The binder, an antibody Fv, covered a patchwork of loops, short strands and a helix end on a ribosome-associated protein from Actinomycetes, possibly one domain of it. Exposed charges lay there among small residues that left the backbone accessible.

Target sequence: MGDDGGVKIRDPQPGALPEPEPVPIRDESIRLGQFLKLANLADDGVRARELVTAGDVLVNGRTETRRGRQLTRGDRVTVRGPGGAQSAVVG

Starting design: VH: EVKLVESGGGLVQPGGSLKLSCATSGFTFSNHAMYWVRQNSEKRLEWVAFIVDTGSVAFYADIVKGRFTISRDNAKNTLYLQMSRLKSEDTAMYYCTREAFHAISARFFVFAHADWGQGTLVTVSA VL: DIQMTQTTSSLSASLGDRVTISCRASQDINNYLNWYQQKPDGTVKLLIFYASNLQSGVPSRFSGSGSGTDYSLTISNLEQEDIATYFCQQYYGRALTFGGGTKLEIL

The two are predicted to dock like this:
Amino acid sequence: MGDDGGVKIRDPQPGALPEPEPVPIRDESIRLGQFLKLANLADDGVRARELVTAGDVLVNGRTETRRGRQLTRGDRVTVRGPGGAQSAVVG
Amino acid sequence: EVKLVESGGGLVQPGGSLKLSCATSGFTFSNHAMYWVRQNSEKRLEWVAFIVDTGSVAFYADIVKGRFTISRDNAKNTLYLQMSRLKSEDTAMYYCTREAFHAISARFFVFAHADWGQGTLVTVSA
Amino acid sequence: DIQMTQTTSSLSASLGDRVTISCRASQDINNYLNWYQQKPDGTVKLLIFYASNLQSGVPSRFSGSGSGTDYSLTISNLEQEDIATYFCQQYYGRALTFGGGTKLEIL
Repeated sequence: MGDDGGVKIRDPQPGALPEPEPVPIRDESIRLGQFLKLANLADDGVRARELVTAGDVLVNGRTETRRGRQLTRGDRVTVRGPGGAQSAVVG
Repeated sequence: EVKLVESGGGLVQPGGSLKLSCATSGFTFSNHAMYWVRQNSEKRLEWVAFIVDTGSVAFYADIVKGRFTISRDNAKNTLYLQMSRLKSEDTAMYYCTREAFHAISARFFVFAHADWGQGTLVTVSA
Repeated sequence: DIQMTQTTSSLSASLGDRVTISCRASQDINNYLNWYQQKPDGTVKLLIFYASNLQSGVPSRFSGSGSGTDYSLTISNLEQEDIATYFCQQYYGRALTFGGGTKLEIL
């Protein structure tokens, strides 16, 4: 019973679901708002802003409310939607 | 072992105020969104409030909006519910719950109330 | 708000029986449905998430099924410890709602 099952997502177990294929970025970093669009987690900049300010975006399992948050390779972005959440990893 | 322990319930008159606490241990509290859920005397469960892990954003059920405030102190691993202008309809057992993500696929997660406290009873009576 | 209906409020069965508890949503909730067990002492635990996925530590005699608006919890080989009230819950919208509960008693 050591599994806390929370927002702190455990690393995959052997035989668990694979990590998502990273979404490549051109530079050494990217702003969160731009990444949401690039990764198809938001359809446009207006939607990206709405998600971030509503507290529906997590970076590495933590709520991020700043669209200008800089992301680097390996960062995981998760977006709350109706019923569930979708994730992408910066590559 | 995850533990959630609610306290602060009691008997209060209509129009009164009460502050509930939920002490947590066994997990990294600051990484998890939290809820308050209540169960009335008819045993119906009702969502009350939600707060993100940082405490920066909160949402409320319509019936408590403007009267209740959810908050958290991440240094003390404690969730709070400040209740004001209490009504008889607010009489219930109040549970704090921890939100969990559950992976369905590499990219898709769903939510549940994975851990519940034992509850604290609030009775609003004239 | 999405209404969740458990039409059977109370159900009696014998040890070893198979029971099925139903839950209906007022609209399609796309399998965003959880099941909870509340023991007589008031303790609540998650049994099933996303309609059919068994929570860690829950016995395999519990299973969930359904889609759209119609969902079921099945308990096979009923045991004494299964005396509880069972609630479905939609997690589709932000205004989370629960069914009214089905109290299971063992004869």

All structures, and all verdicts on whether binding rose, fell or held, came from computation rather than measurement. Numbering is sequential along each chain. Binder residues are marked VH or VL, and unmarked residues belong to the target. Each trial was compared with the reference, the best design up to that point.

The first trial made the mutation VH Ala100Asn in CDR-H3, where alanine grazed Gly5 and Gly6. By the model's reckoning, the variant bound about as well as the reference, which stayed in place. Asparagine found no lasting partner, suggesting that this position contributed little.

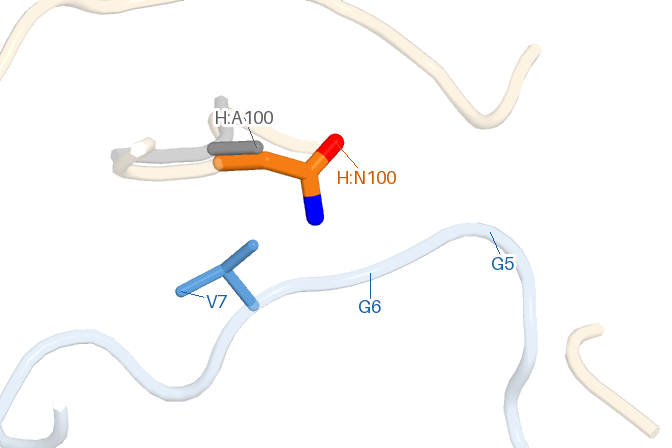
VH Ala100Asn near Gly5, Gly6 and Val7, with the old side chain gray, the new one orange and target residues blue. Each close-up shows one of several predicted models, with close polar atoms joined by dashes; only those that persist from model to model count as bonds in the text.

Trial 2 combined VH Asp53Val and VH Arg98Ser. The CDR-H2 aspartate formed a salt bridge with Arg62 and hydrogen bonds to Thr63, while the arginine brushed Asp4 and Gly5. Checked in silico, the pair looked like a severe downgrade, and no reliable complex emerged. Valine offers neither charge nor side-chain hydrogen bonding, a likely cause, though the serine may have contributed.

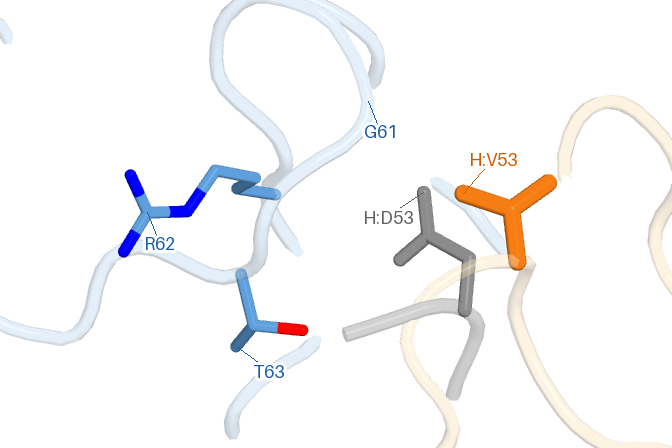
VH Asp53Val beside Gly61, Arg62 and Thr63.

Trial 3 introduced VH Asn31Val, Ser56Asp, Phe101Tyr and Arg107Ser. The first two positions skirted Gly61, Arg62 and Thr65; the phenylalanine rested on Val7, and the arginine on Pro20. The computed outcome was flat, and the reference was kept. VH Val31 met Gly6 and Arg62, and VH Tyr101 reached Ile9 and Leu58 with a backbone bond to Arg10. VH Ser107 lost Pro20 but retained the position's backbone bond to Ser87, so gains and losses may have cancelled.

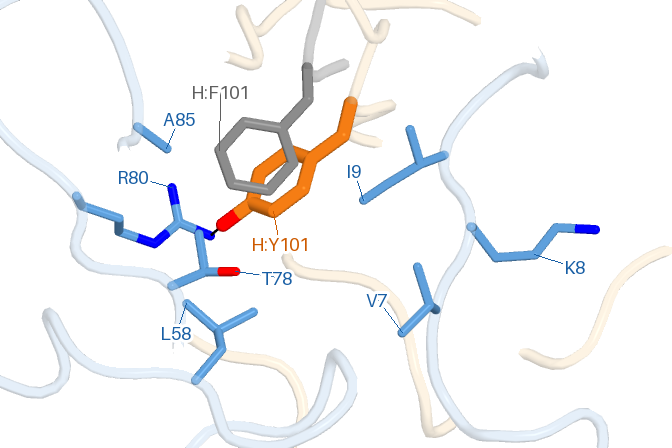
VH Phe101Tyr among Val7, Ile9, Leu58 and Arg80.

Trial 4 paired VH Ser105Gly with VH Phe109Trp in CDR-H3. The serine had no stable partner, and the phenylalanine bonded backbone to backbone with Ala85. The model rated the variant a far weaker binder and could not place it with certainty. The indole may have crowded the strand, or glycine may have loosened the loop.

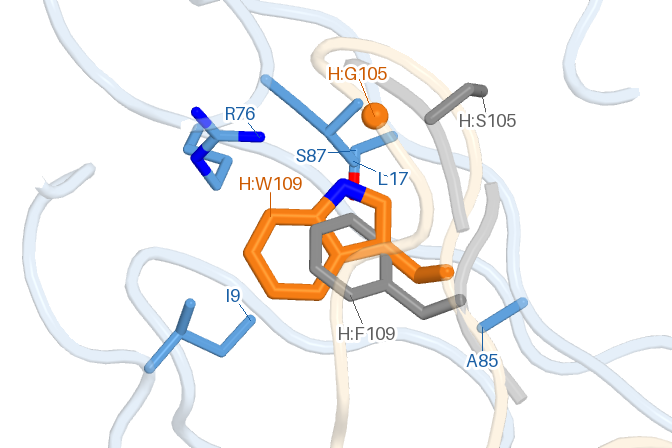
VH Phe109Trp and Ser105Gly on the reference pose, with Leu17, Ala85 and Ser87.

Trial 5 made VH Ile104Asn and VH Ser105Asn at the tip of that loop, where only the isoleucine touched the target, lightly, at Leu17. In silico this was a steep downgrade, without a dependable binding mode. Such sparse contacts did not explain it; loop shape may have mattered.

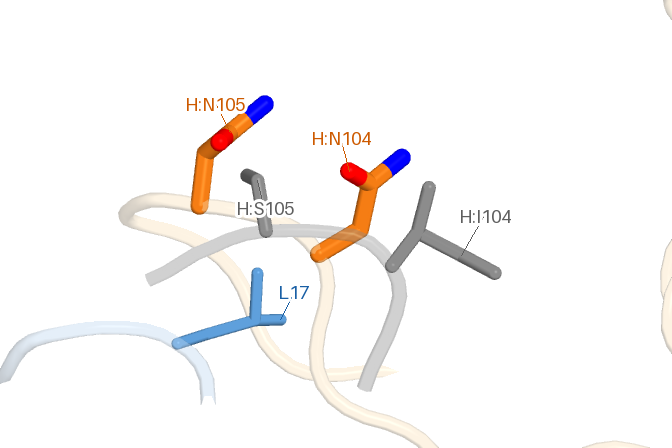
VH Ile104Asn and Ser105Asn on the reference pose, near Leu17.

Trial 6 tested VH Asn31Arg in CDR-H1 and VH His102Tyr in CDR-H3. The asparagine grazed Gly61 and Arg62, and the histidine Gly5. The computed outcome was positive for binding, and the variant became the reference. The binder shifted: VH Tyr102 lay against Lys8, VH Phe101 reached Arg80, and VH Arg31 leaned on Arg62 despite their like charges. Added packing along these long side chains probably outweighed the repulsion, though neither mutation was tested alone.

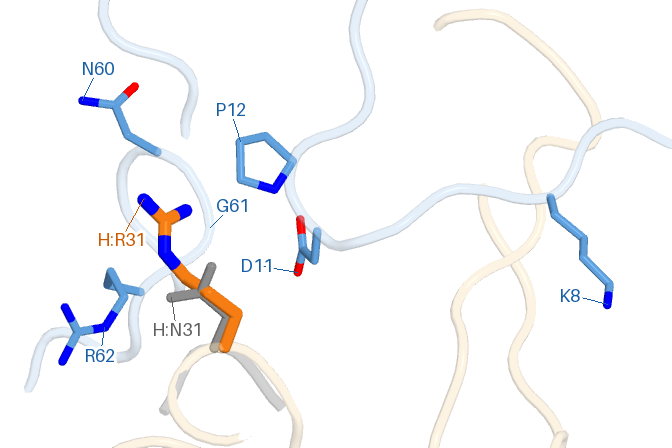
VH Asn31Arg with Asp11, Pro12, Gly61 and Arg62.

Trial 7 joined VH Ala106Trp, at a residue resting on Pro20, with VL Leu54Thr, which lay clear of the target. The variant was predicted to bind more weakly than the reference. Tryptophan spread across Leu17 to Pro20 and the binder moved, while the threonine remained out of contact. Broader contact may have come at the expense of fit.

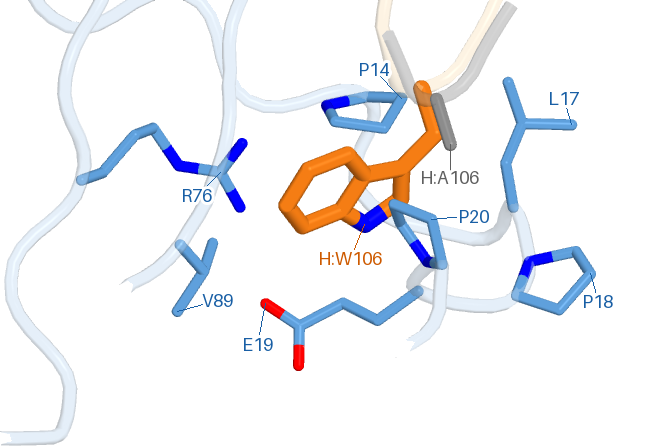
VH Ala106Trp against Leu17, Pro18, Glu19 and Pro20.

Trial 8 carried VH Arg31Lys, Phe50Leu, Glu99Tyr and Phe108Ile. The arginine lay against Arg62, the glutamate formed a salt bridge with Arg80, and the phenylalanines skimmed Arg80 and the stretch from Gly84 to Gln86, respectively. The in silico check showed a major downgrade and no trustworthy pose. Removing the charge partner of Arg80 was a plausible cause, but was not isolated.

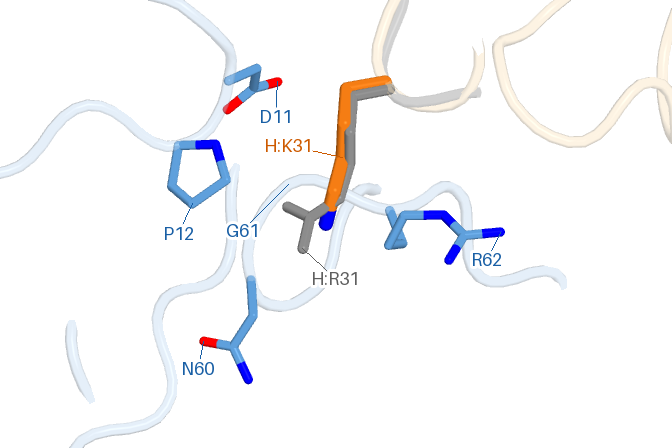
VH Arg31Lys on the reference pose, near Asp11, Gly61 and Arg62.

Trial 9 made VH Arg31Tyr and VH Asp53Glu, changing two neighbors of Arg62, the second also bonded to Thr63. Computed against the reference, the outcome was strongly negative, with the pose unresolved. Glutamate kept the charge but added a methylene, perhaps too much reach for this network; the tyrosine could also have interfered.

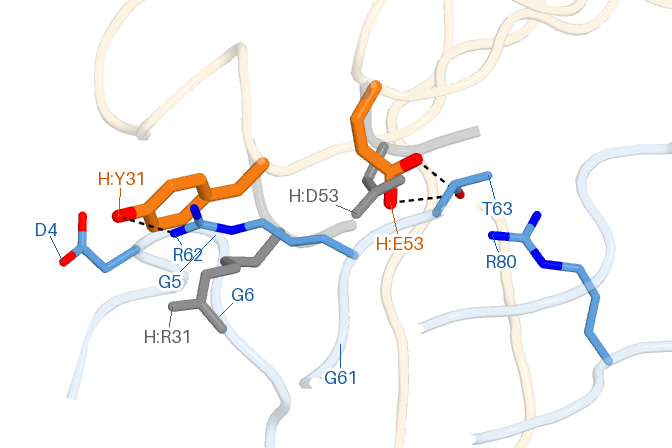
VH Asp53Glu and Arg31Tyr around Gly61, Arg62 and Thr63.

Trial 10 combined VH Ser30Trp, Thr54Pro, Ser56Pro and Tyr102Lys. The first three bordered Arg62, Thr63 and Thr65, and the tyrosine lay on Lys8. By the model's estimate, this was a much weaker binder that could not be reliably positioned. Prolines may have distorted CDR-H2, and lysine would have brought like charge toward Lys8.

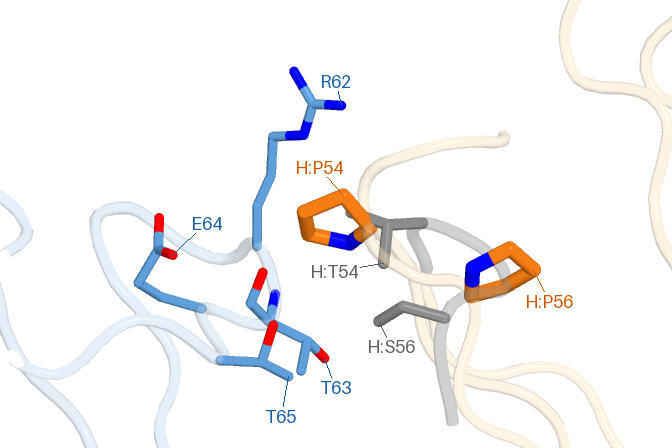
VH Thr54Pro and Ser56Pro alongside Arg62, Thr63 and Thr65.

Trial 11 made only VH Val57Tyr, where the CDR-H2 valine sat on Ala54 and Gly55 at the helix end. In silico it looked like a large downgrade. Tyrosine touched the same residues, but VH Phe59 lost its contact with Ala54. The ring was probably too bulky for this shallow spot.

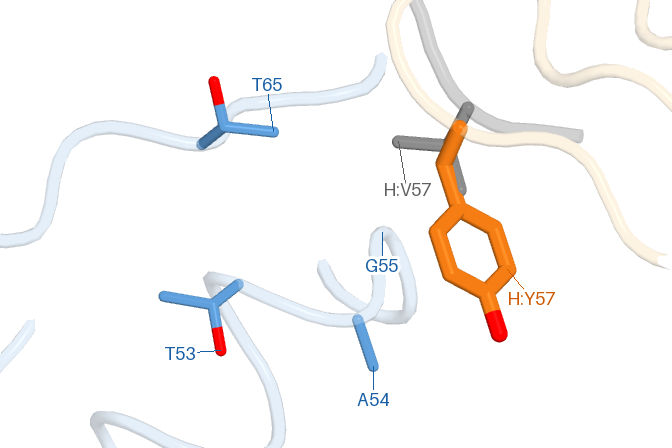
VH Val57Tyr by Thr53, Ala54 and Gly55.

Trial 12 brought together VH Thr28His, VH Phe109Val, VL Asn53Leu and VL Gln55Tyr. The phenylalanine now covered Ala85 and Ser87, the glutamine grazed Lys8, and the others made no lasting contact. The computed result was negative for binding. In a shifted pose, VH His28 met Asp4, VL Tyr55 brushed Arg10 and Asp11, and VH Val109 traded Ser87 for Thr78 while keeping the backbone bond to Ala85. These contacts gave no clear reason for the decline.

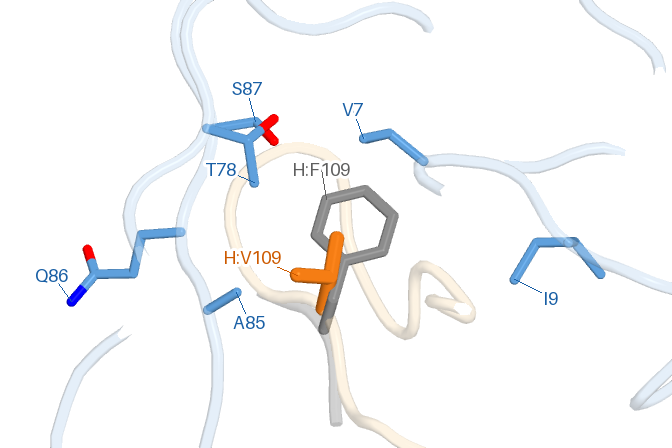
VH Phe109Val with Thr78, Ala85 and Ser87.

Trial 13 paired VH Tyr102Asp, at the ring lying on Lys8, with VL Phe49Ile, a framework position without steady target contact. The model judged the variant far weaker and found no convincing complex. Aspartate might have complemented the lysine, but ring packing may have mattered more, or the framework mutation may have unsettled the loops.

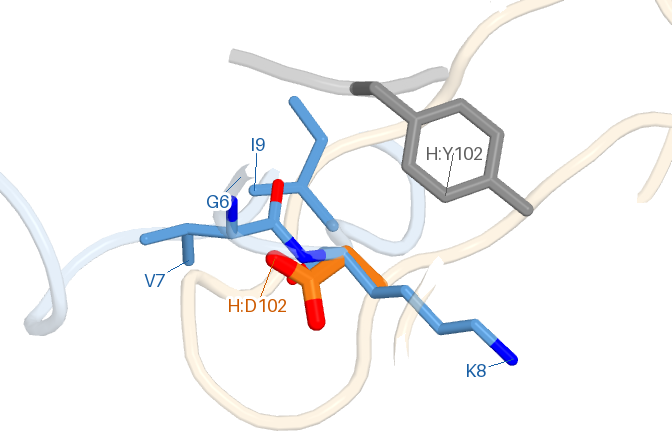
VH Tyr102Asp on the reference pose, beside Val7, Lys8 and Ile9.

Trial 14 tested VL Gln55Leu and VL Arg94Pro. The glutamine skimmed Lys8, and the CDR-L3 arginine formed a salt bridge with Asp56. Checked in silico, the pair looked like a downgrade. Leucine grazed Arg10, proline left Asp56 without that partner, and the backbone bond to Gly83 passed from VL Tyr92 to VL Tyr91 as the binder shifted. The missing salt bridge was the likeliest cost.

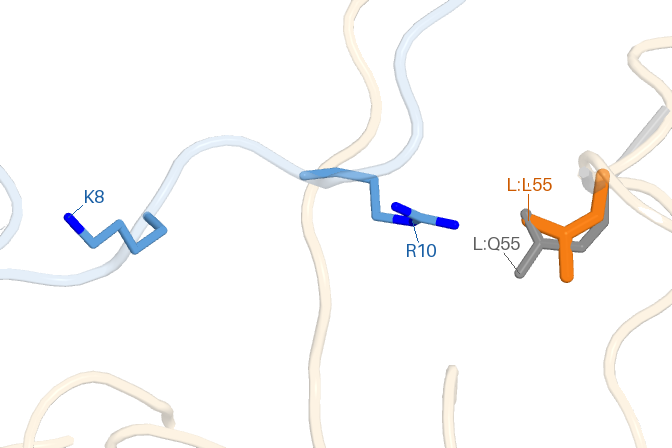
VL Gln55Leu near Lys8 and Arg10.

Trial 15 made only VH Ala106Gly, removing the methyl group that rested on Pro20. The computed outcome was sharply negative, and the pose became uncertain. Glycine probably sacrificed both packing and loop stiffness. Together with the tryptophan variant, this suggested a site suited to a small side chain.

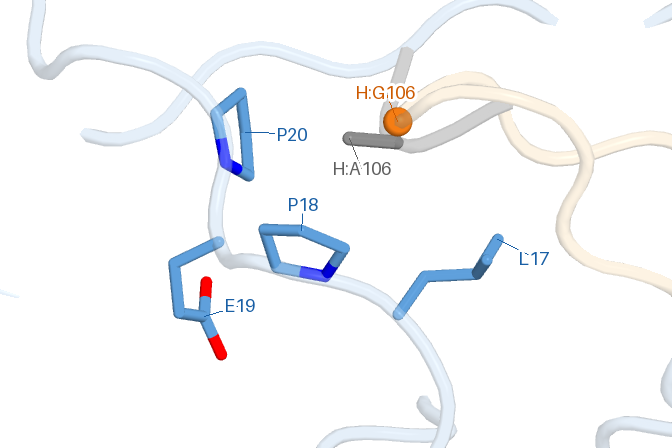
VH Ala106Gly on the reference pose, with Leu17, Pro18, Glu19 and Pro20.

Trial 16 combined VH Asp53Ser, at the partner of Arg62 and Thr63, with VL Leu54Phe, away from the interface. The model predicted far weaker binding and gave no secure placement. Serine can form hydrogen bonds but not a salt bridge. Every replacement of this aspartate had fared badly, although always alongside another mutation.

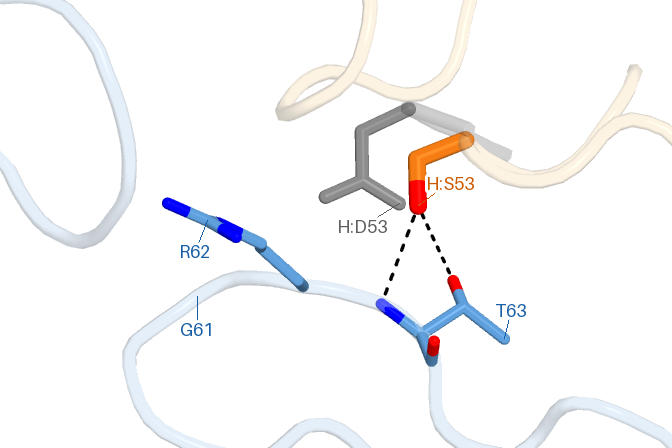
VH Asp53Ser facing Gly61, Arg62 and Thr63.

Trial 17 introduced VH His32Tyr, VH Phe101Met, VH Phe109Leu and VL Gly93Asp. The histidine grazed Arg10, the first phenylalanine lay on Arg80, the second on Ala85 and Ser87, and the glycine had no steady partner. In silico the set looked like an upgrade, and it became the reference. In a shifted pose, VH Tyr32 pressed against Asp11, while VH Met101 touched Leu58 and hydrogen-bonded to Asp11 through its backbone. VH Leu109 kept the bond to Ala85, and VL Asp93 stayed free. Flexible methionine may have let the loop approach Asp11, but no single mutation could be credited.

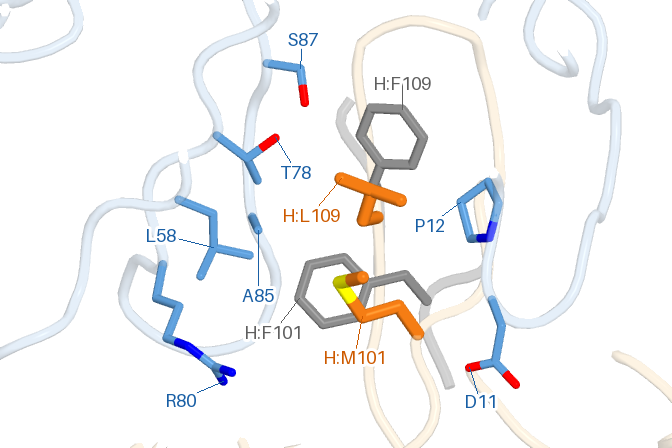
VH Phe101Met and Phe109Leu with Asp11, Leu58, Arg80 and Ala85.

Trial 18 made only VL Tyr32Val in CDR-L1, where the ring covered Gly83 and Gly84. The computed outcome was positive, and the mutation was retained. Valine still touched Gly83; VH Phe108 gained contact there, as did VL Tyr92, which also reached Pro82. VH Phe111 lost Gly84 and VL Tyr91 lost Gly83. The smaller side chain probably let this glycine-rich turn settle better between the chains.

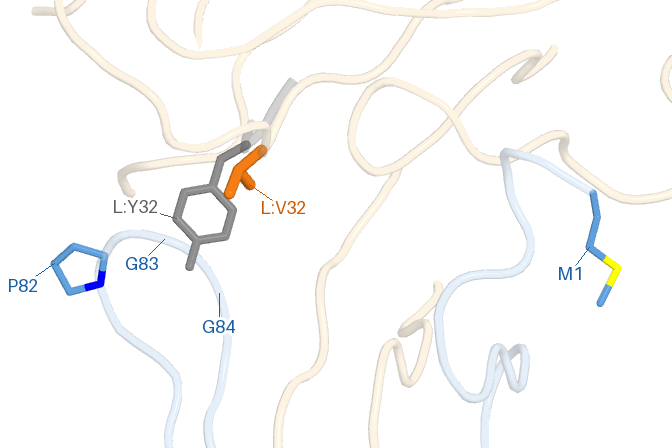
VL Tyr32Val next to Pro82, Gly83 and Gly84.

That variant was the best overall, predicted to bind far better than the starting design, with a well-defined modelled interface. It carried VH Asn31Arg, His32Tyr, Phe101Met, His102Tyr and Phe109Leu, together with VL Tyr32Val and Gly93Asp.

Final design: VH: EVKLVESGGGLVQPGGSLKLSCATSGFTFSRYAMYWVRQNSEKRLEWVAFIVDTGSVAFYADIVKGRFTISRDNAKNTLYLQMSRLKSEDTAMYYCTREAMYAISARFLVFAHADWGQGTLVTVSA VL: DIQMTQTTSSLSASLGDRVTISCRASQDINNVLNWYQQKPDGTVKLLIFYASNLQSGVPSRFSGSGSGTDYSLTISNLEQEDIATYFCQQYYDRALTFGGGTKLEIL

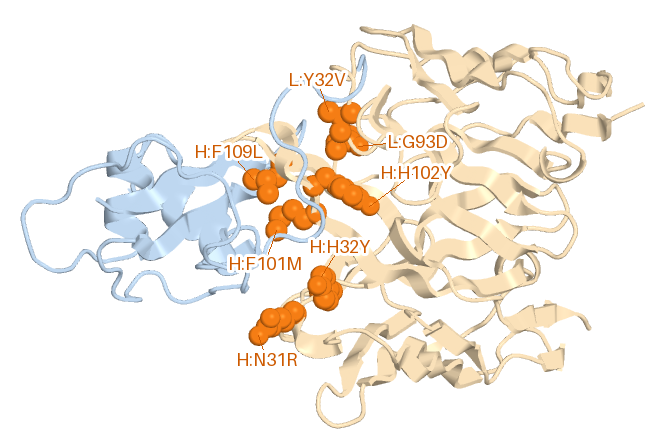
The final complex, with the target pale blue, the binder pale orange and side chains differing from the start as orange spheres.

The predictions favored matching the target's exposed charges: VH Asp53 with Arg62 and Thr63, VH Glu99 with Arg80, VL Arg94 with Asp56 and, in the final pose, VH Arg98 with Asp11. They also favored backbone pairing, from VH Met101 and VH Ala103 to Asp11 and Ile9, from VH Arg107 and VH Leu109 to Ser87 and Ala85, and from VL Tyr92 to Gly83. Tyrosines at VH 32 and 102 suited Asp11 and Arg10, while VH Arg31 hydrogen-bonded to Gln13, although these choices were tested only in combination.

Single mutations gave the clearest guidance, favoring compact nonpolar side chains: valine at VH 57 over the helix end, alanine at VH 106 against Pro20, and valine at VL 32 beside Gly83. The predictions argued against large rings at those positions and glycine at VH 106 and, less conclusively, against prolines in CDR-H2 or any disturbance of the salt bridges, even exchanging aspartate for glutamate.